Client: The target is a DNA-binding response regulator from Micrococcales, possibly just one domain of it: MNPHLQLPALSERETEVLQQLGRGKSNAEIAHALHLAPGTVKIHLGSIMAKWDVRDRVQVVLLAAKAGLIRLS

The starting nanobody, numbered straight along its chain, is: DVQLVESGGGLVQAGGSLRLSCAASGFTFSDYFMYWGRQAPGKGREWVSGISYRGKWTAYASSVKGRFTISRDNAKNTLYLQMNNLKPEDTALYYCVKFAELKISSGGELSLYDYWGQGTQVTVSS

Backbone model:
């Protein structure tokens, strides 16, 4: 991976959402796994996108994988 | 589809400055994290600097921090690298790089793929 990426820190909940997102889960699947409302998952995903200045959830996953925060199969 | 065309390289004396440009096409430039890489003679490719899609954060390799400035103009689909106080060690082929996309290989597996341009040569004489 690319260790030169120094991404802004995520909250514990945002990190949990990120890990589930990296497993290819939908917002509904993430909500179920983390015992959250689907709207709450959307809020956390939006917060990650704002913190990391990325446009969409695919870019979140790609950046996280490049930074070594998640693994792609 | 994806085209990245670097320009602005050349021969410059140590201490001098150059500004590199990268004209991007074949994708929605404003949606993507972009970066510059370089390759010195006899060395592998090295990450130099990156910038988020709206430019809210930037990052630099320690070897160039304080001397190089990355920027972008999303209206012009152009990535820039301002290089000041150049050193002979900065001599390299400089590449514009579009941040990764997920690709499905012919075997059906997902992979990350960065797109690299042709590069522009920077040569710094002492």
């Amino acid at each position: 991976m690319n260790p030169h990426l120094q991404l802004p820190a995520l909250s514990e909940r945002e990190t949990e959402v990120l890990q589930q997102l990296g497993r290819g889960k939908s917002n509904a699947e993430i909500a179920h796994a983390l015992h959250l409302a689907p709207g709450t998952v959307k809020i956390h995903l939006g917060s990650i996108m704002a913190k990391w200045d990325v446009r969409d959830r695919v870019q979140v996953v790609l950046l996280a994988a490049k930074a070594g925060l998640i693994r792609l199969s | 589809d994806v085209q990245l065309v670097e320009s602005g390289g050349g021969l410059v004396q140590a201490g001098g400055s150059l500004r590199l440009s990268c004209a991007a096409s074949g994708f929605t430039f404003s949606d993507y994290f972009m970066y510059w890489g370089r390759q010195a003679p006899g060395k592998g490719r090295e990450w130099v600097s990156g910038i988020s899609y709206r430019g809210k954060w930037t990052a630099y390799a320690s070897s160039v921090k304080g001397r190089f400035t990355i920027s972008r103009d999303n209206a012009k689909n152009t990535l820039y690298l301002q290089m000041n106080n150049l050193k002979p060690e900065d001599t390299a082929l400089y590449y514009c790089v579009k941040f990764a996309e997920l690709k499905i290989s012919s075997g059906g597996e997902l992979s990350l793929y960065d797109y690299w341009g042709q590069g522009t040569q920077v040569t710094v004489s002492s």

Consultant: Every structure and outcome here is a model's prediction, presumably a reasonable guess, but never a measurement.

Client: The start is our template, and the model cannot place it reliably, so its contacts are unknown. The first candidate has Arg54→Tyr in CDR2 and Phe99→Lys in CDR3. Would you tag it better, worse or a tie?

Consultant: Worse, by prediction. One positive charge goes and another appears, but the placement stays too uncertain to say why that hurts.

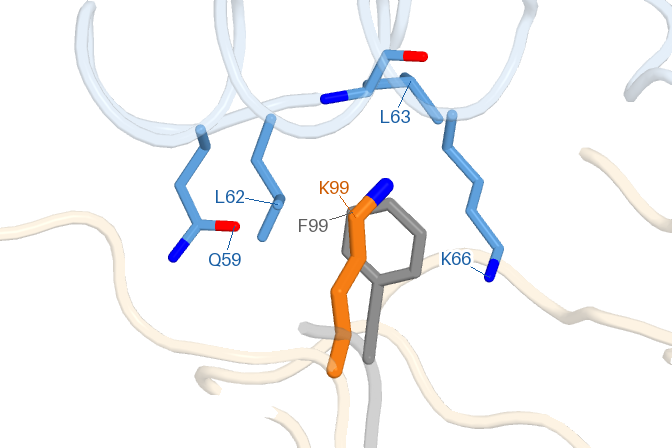
Phe99→Lys near target Gln59, Leu62, Leu63 and Lys66, with the old side chain gray, the new one orange and target residues blue. These views use one predicted model apiece and draw its polar contacts as dashes; the text counts only contacts that most of the models share.

Client: How do Phe99→Leu and Asp114→Gly, at two CDR3 positions without known partners, affect recognition of the target?

Consultant: Predicted recognition suffers. The loop gives up an aromatic ring and a negative charge, and with no dependable complex, neither loss can be singled out.

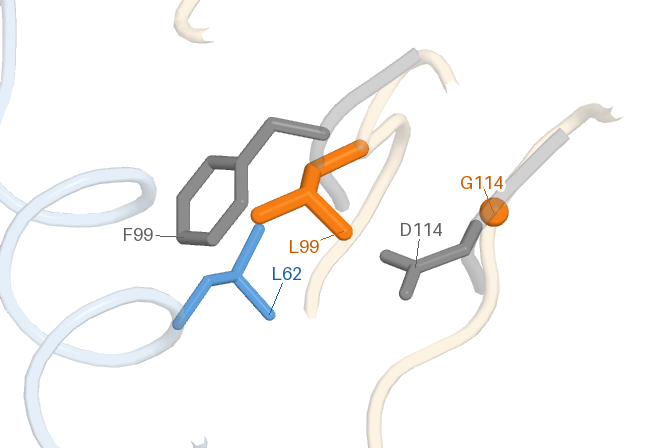
Phe99→Leu and Asp114→Gly near target Leu62, with the old binder laid onto the new pose.

Client: What happens to engagement with Arg54→Tyr plus Leu102→Phe in CDR3, again without known contacts?

Consultant: It is probably weaker. The two added rings offer more surface to bury, yet no clear binding arrangement emerges.

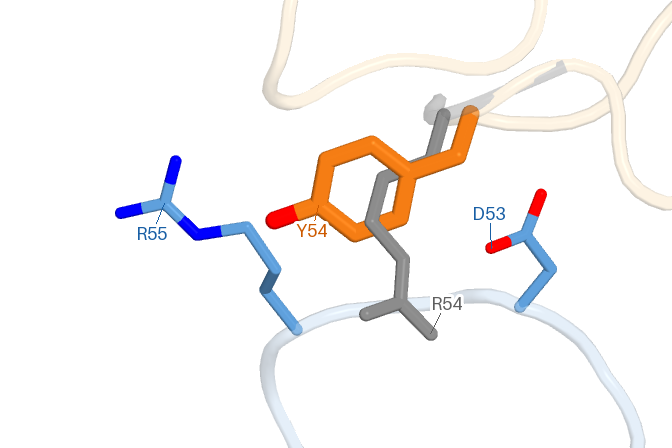
Arg54→Tyr near target Asp53 and Arg55.

Client: Take Arg54→Glu with Ala100→Pro in CDR3, where neither original has an assigned partner. Better, worse or tied?

Consultant: The prediction is worse. This reverses a charge and constrains the CDR3 backbone, but the docking remains too doubtful to assign a cause.

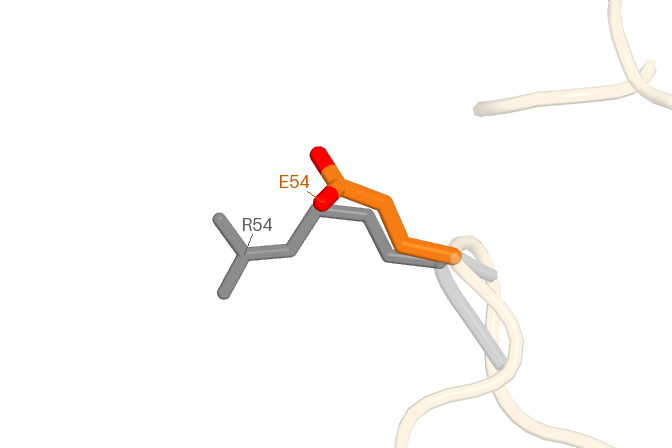
Arg54→Glu, with the old binder laid onto the new pose and no target residue close enough to draw.

Client: Can you help me understand recognition with Arg54→Tyr and Leu102→Val, on the same unplaced template?

Consultant: It is expected to suffer, and the position is still unresolved. A smaller residue at 102 fails as the larger one did, though the shared tyrosine could be responsible both times.

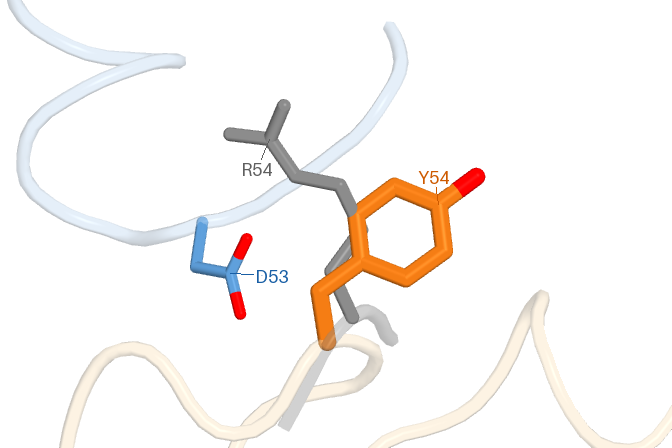
Arg54→Tyr beside target Asp53.

Client: Predict engagement for Arg54→Lys and Lys56→Asn, both in CDR2 and with no established contacts.

Consultant: Probably weaker. Position 54 stays positive while 56 turns neutral, and there is no trustworthy interface to explain the drop.

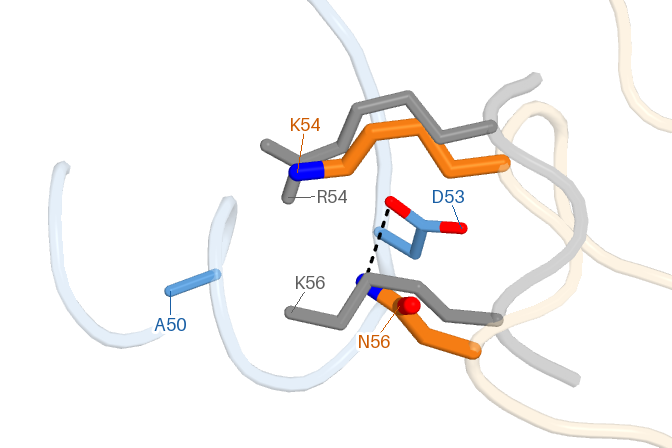
Arg54→Lys and Lys56→Asn near target Ala50 and Asp53.

Client: Which tag goes on Lys56→Arg with Trp57→Ile, CDR2 neighbours whose partners are also unknown?

Consultant: Worse, the model says, and it still cannot seat the binder. Losing tryptophan's broad ring might matter, but this pair doesn't isolate it.

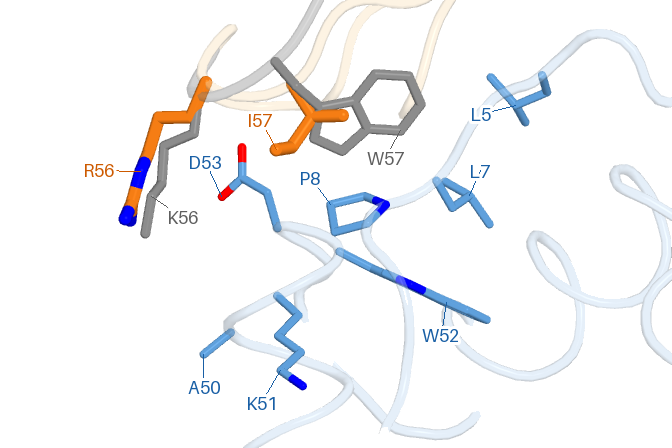
Lys56→Arg and Trp57→Ile near target Leu5, Leu7, Pro8 and Trp52.

Client: How does recognition respond to Tyr53→Leu alone, another CDR2 position with no known contact?

Consultant: Predicted recognition improves, and this becomes the template. A credible pose appears: binder Leu53 lies against target Asp53, Val54 and Arg55, with a backbone hydrogen bond to that aspartate. I infer that this target loop accommodates a compact aliphatic side chain more easily than a bulky ring.

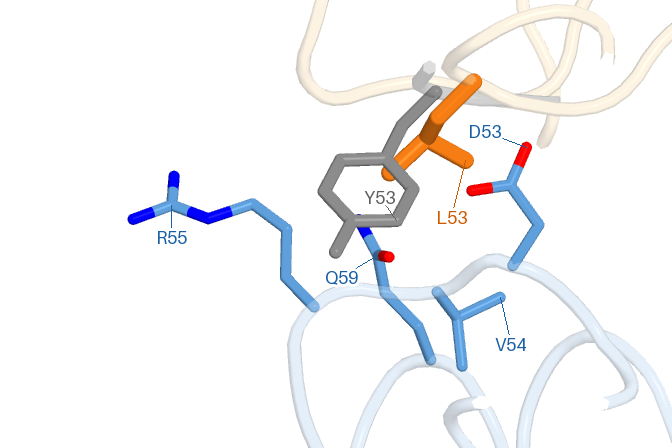
Tyr53→Leu beside target Asp53, Val54, Arg55 and Gln59.

Client: In CDR3, binder Ala100 grazes target Leu62 and binder Leu112 rests on it. What do Ala100→Gly and Leu112→Pro do to engagement?

Consultant: They probably strengthen it, and both join the template. Gly100 makes a backbone hydrogen bond to target Gln59, and Pro112 meets target Leu72. Binder Tyr35 also gains contact and a hydrogen bond with target Lys66. Glycine may let the loop approach closely while proline steadies it, but the credit can't be divided.

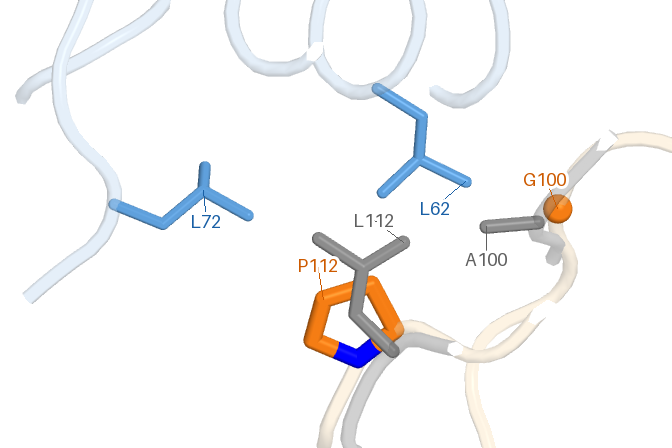
Ala100→Gly and Leu112→Pro near target Leu62 and Leu72.

Client: Binder Phe99 covers target Leu62, Leu63 and Lys66, and Gly100 has that bond to Gln59. How would you tag Phe99→Gly with Gly100→Ala?

Consultant: Far worse, as modelled. Gly99 holds no lasting contact, Ala100 only skims target Lys66, and the binder shifts. Its Gly55 gains a backbone bond to target Asp53, but its Tyr35 loses target Lys66 and framework Trp47 leaves target Asn2. Uncovering the helix's hydrophobic patch is a likely cause, although the alanine may contribute.

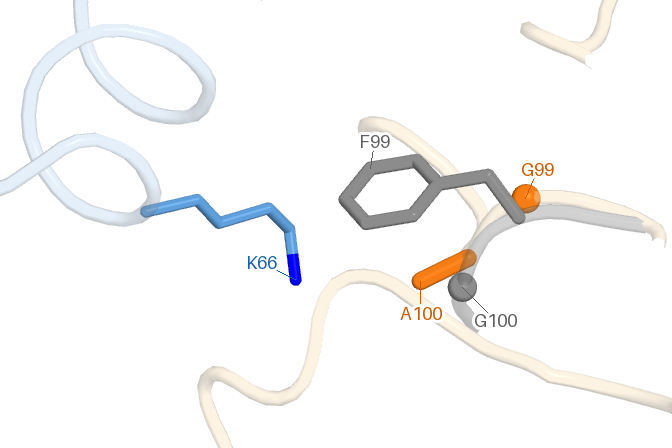
Phe99→Gly and Gly100→Ala near target Lys66, with the old binder laid onto the new pose.

Client: Binder Leu53 lines the target's Asp53 to Arg55 stretch, while binder Arg54 holds that aspartate by a salt bridge and a backbone bond. What is recognition like after Leu53→Phe and Arg54→Tyr?

Consultant: It is predicted to suffer badly, and the pose is no longer reliable. A ring returns to 53 just as the charge pairing goes, and either could be enough.

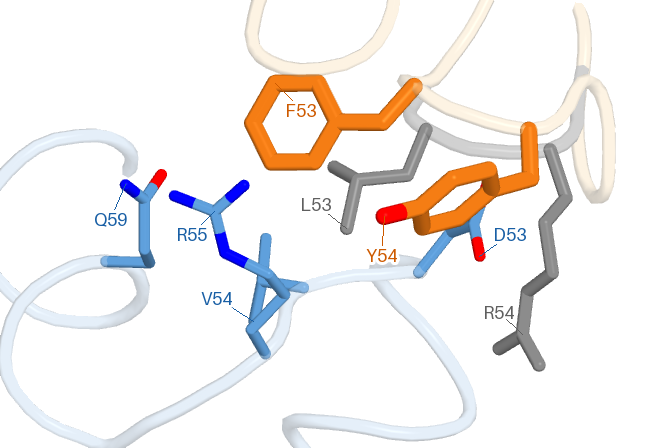
Leu53→Phe and Arg54→Tyr near target Asp53, Val54, Arg55 and Gln59.

Client: Binder Ser52 in CDR2 hydrogen-bonds to target Asp53, and binder Leu102 touches target Val58 and Leu62. What follows for engagement from Ser52→Ile and Leu102→Ile?

Consultant: Probably much weaker engagement, with no dependable placement. Isoleucine at 52 puts a greasy branch where a hydroxyl served a carboxylate, which looks costly. The altered branching at 102 could hurt too.

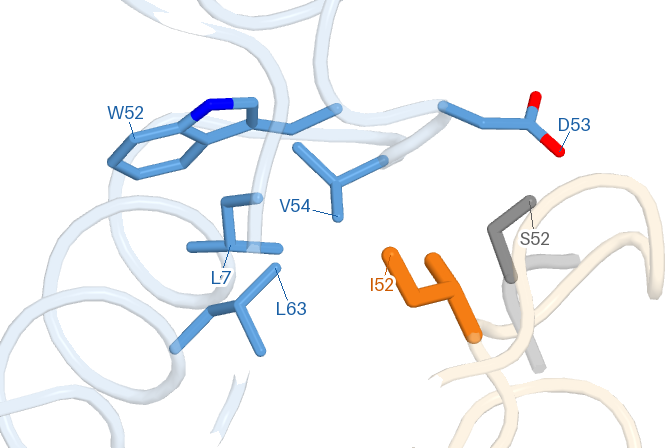
Ser52→Ile near target Leu7, Trp52, Asp53, Val54 and Leu63.

Client: Now Arg54→Asn alone, at the binder's salt bridge to target Asp53. Better, worse or a tie?

Consultant: Far worse in the prediction. Asn54 keeps the backbone bond and makes another hydrogen bond to the aspartate, but the salt bridge is gone. Binder Phe99 picks up target Gln59, while binder Trp47 loses target His4. A neutral amide seems a poor substitute for arginine's charge and reach, consistent with the earlier losses involving this position.

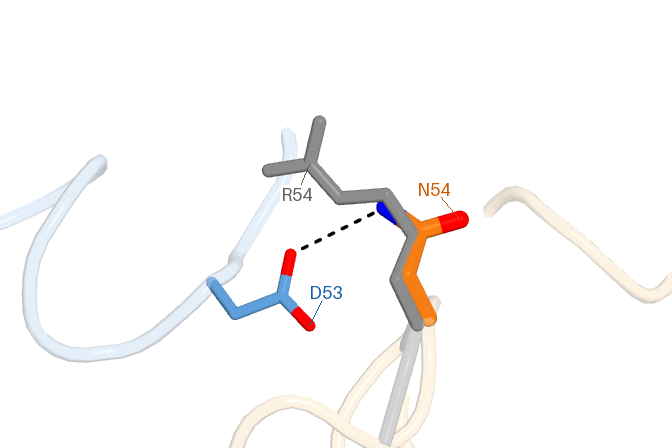
Arg54→Asn beside target Asp53.

Client: Binder Tyr32 in CDR1 leans on target Arg55 and hydrogen-bonds to it, and binder Leu53 meets target Asp53, Val54 and Arg55. How do Tyr32→Val and Leu53→Ile change recognition?

Consultant: Modelled recognition suffers. Ile53 retains leucine's contacts, whereas Val32 has no steady partner. Binder Gly55 gains a backbone bond to target Asp53, and binder Trp57 slips off target Leu5. The missing tyrosine is the likelier cause, though it isn't tested alone.

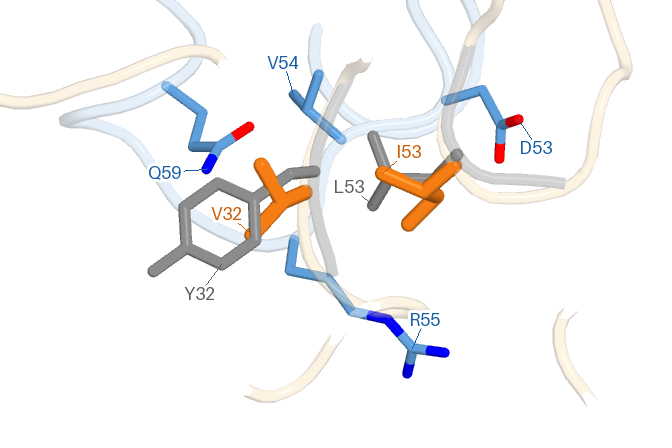
Tyr32→Val and Leu53→Ile near target Asp53, Val54, Arg55 and Gln59.

Client: Binder Glu101 in CDR3 only brushes target Leu62. What would Glu101→Pro mean for engagement?

Consultant: Probably much weaker engagement. Proline brushes the same leucine, and binder Ala59 gains target Leu5, so the contacts don't explain it. The glutamate may help through its charge or the loop's shape.

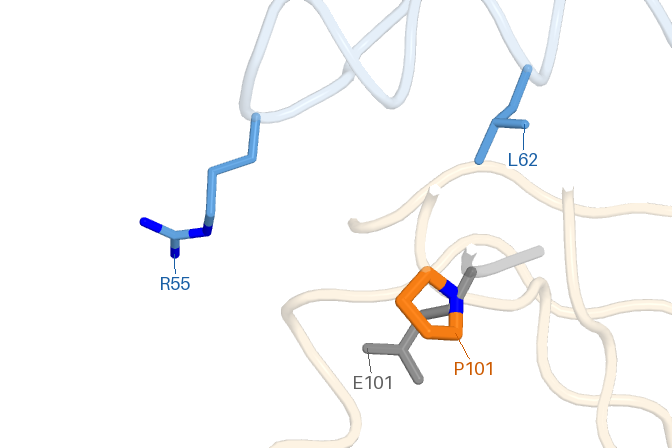
Glu101→Pro near target Arg55 and Leu62.

Client: Binder Trp57 spans target Leu5, Leu7, Pro8, Trp52 and Leu63, and hydrogen-bonds to the backbone of that Trp52. Tag Trp57→Met together with Glu101→Ile, at the light contact with target Leu62.

Consultant: Far worse, as computed. Met57 keeps only target Leu7 and Pro8, and Ile101 still just grazes Leu62. Binder Ala59, Leu102 and Glu109 gain target Leu5, Val61 and Ser73 respectively, while binder Trp47 loses target His4. Methionine lacks the indole's breadth and hydrogen-bond donor, but replacing Glu101 was damaging before, so either swap may be responsible.

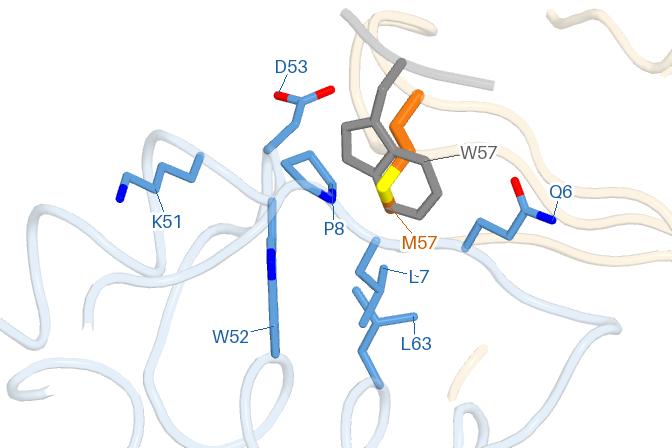
Trp57→Met near target Leu7, Pro8, Trp52 and Leu63.

Client: What about recognition with Leu53→Pro and Phe99→Leu? The binder's leucine lies along target Asp53, Val54 and Arg55, and its phenylalanine on target Leu62, Leu63 and Lys66.

Consultant: Recognition is predicted to improve, making this the template. Pro53 keeps target Asp53 and Val54 but gives up Arg55 and the backbone bond. Leu99 retains all of phenylalanine's partners and adds target Gln59, to which binder Phe33 now makes a backbone bond. Less helpfully, binder Arg54 nears the like-charged target Arg55, and binder Trp57 loses target Leu63.

Smaller hydrophobic residues may let both loops sit closer. Phe99→Leu fared worse earlier, alongside Asp114→Gly on the starting design, so its value may depend on context.

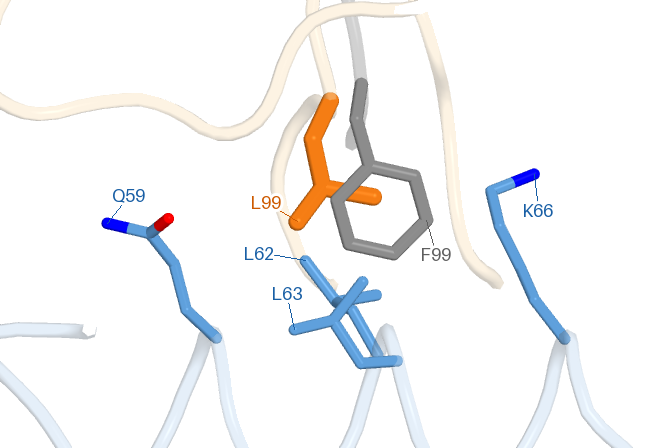
Phe99→Leu against target Gln59, Leu62, Leu63 and Lys66.

Client: Binder Lys103 and Ile104 in CDR3 make no persistent target contact. Predict engagement for Lys103→Arg and Ile104→Tyr.

Consultant: Probably stronger, and both swaps are kept. Neither new residue holds on to the target, but binder Leu102 gains target Leu72. Any benefit seems indirect, perhaps through the shape of CDR3.

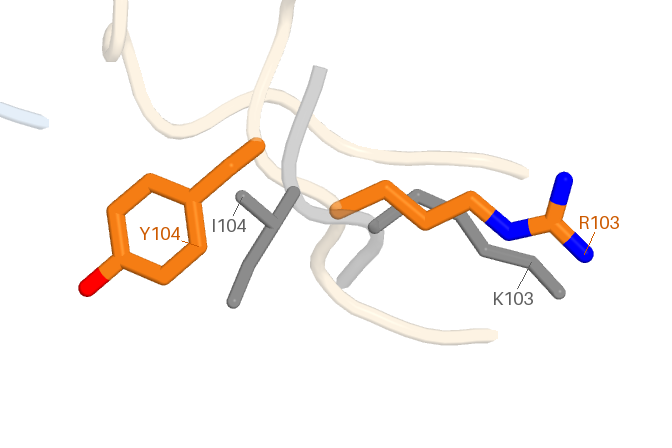
Lys103→Arg and Ile104→Tyr, with no target residue close enough to draw.

Client: Which design comes out best overall?

Consultant: That last candidate, predicted to be far better than the start and with a confidently modelled interface. It carries Tyr53→Pro, Phe99→Leu, Ala100→Gly, Lys103→Arg, Ile104→Tyr and Leu112→Pro.

Its sequence is: DVQLVESGGGLVQAGGSLRLSCAASGFTFSDYFMYWGRQAPGKGREWVSGISPRGKWTAYASSVKGRFTISRDNAKNTLYLQMNNLKPEDTALYYCVKLGELRYSSGGELSPYDYWGQGTQVTVSS

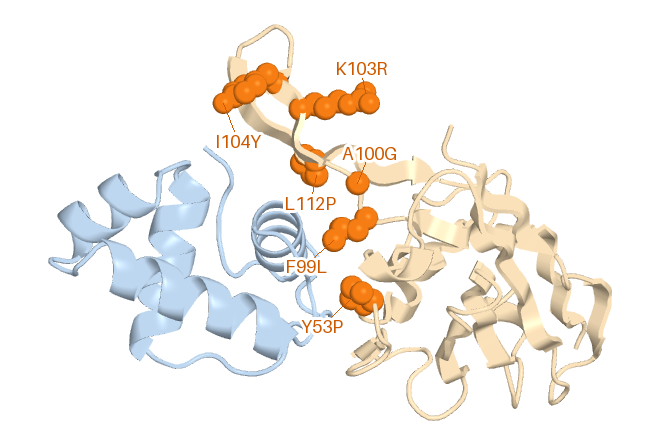
The whole final complex, with the target pale blue, the binder pale orange and side chains that differ from the start as orange spheres.

Client: So what does this target want from a binder?

Consultant: Around target Asp53, the predictions favor a small hydrogen-bonding serine at binder position 52, a compact nonpolar residue at 53 and arginine at 54 for the salt bridge, with Lys56 alongside. They favor a broad tryptophan at 57 to cover target Leu5, Leu7, Pro8 and Trp52, with framework Trp47 against target Asn2 and Leu5.

The target's helix and tail appear to suit aliphatic side chains: binder Leu99 over Gln59, Leu62, Leu63 and Lys66, binder Leu102 on Leu62 and Leu72, and binder Pro112 on Leu72. Polar partners complete the interface. Binder Asp31 pairs with target Arg55, binder Tyr35 and Asp114 hold target Lys66, and binder Tyr32 and Phe33 meet target Gln59.

The clearest things to avoid, from single swaps, are tyrosine at binder position 53, a neutral asparagine at 54 and proline at 101. Paired swaps also argue, less firmly, against bulk at 52, losing the rings at 32 or 57, and stripping the side chain from 99 while restoring one at 100.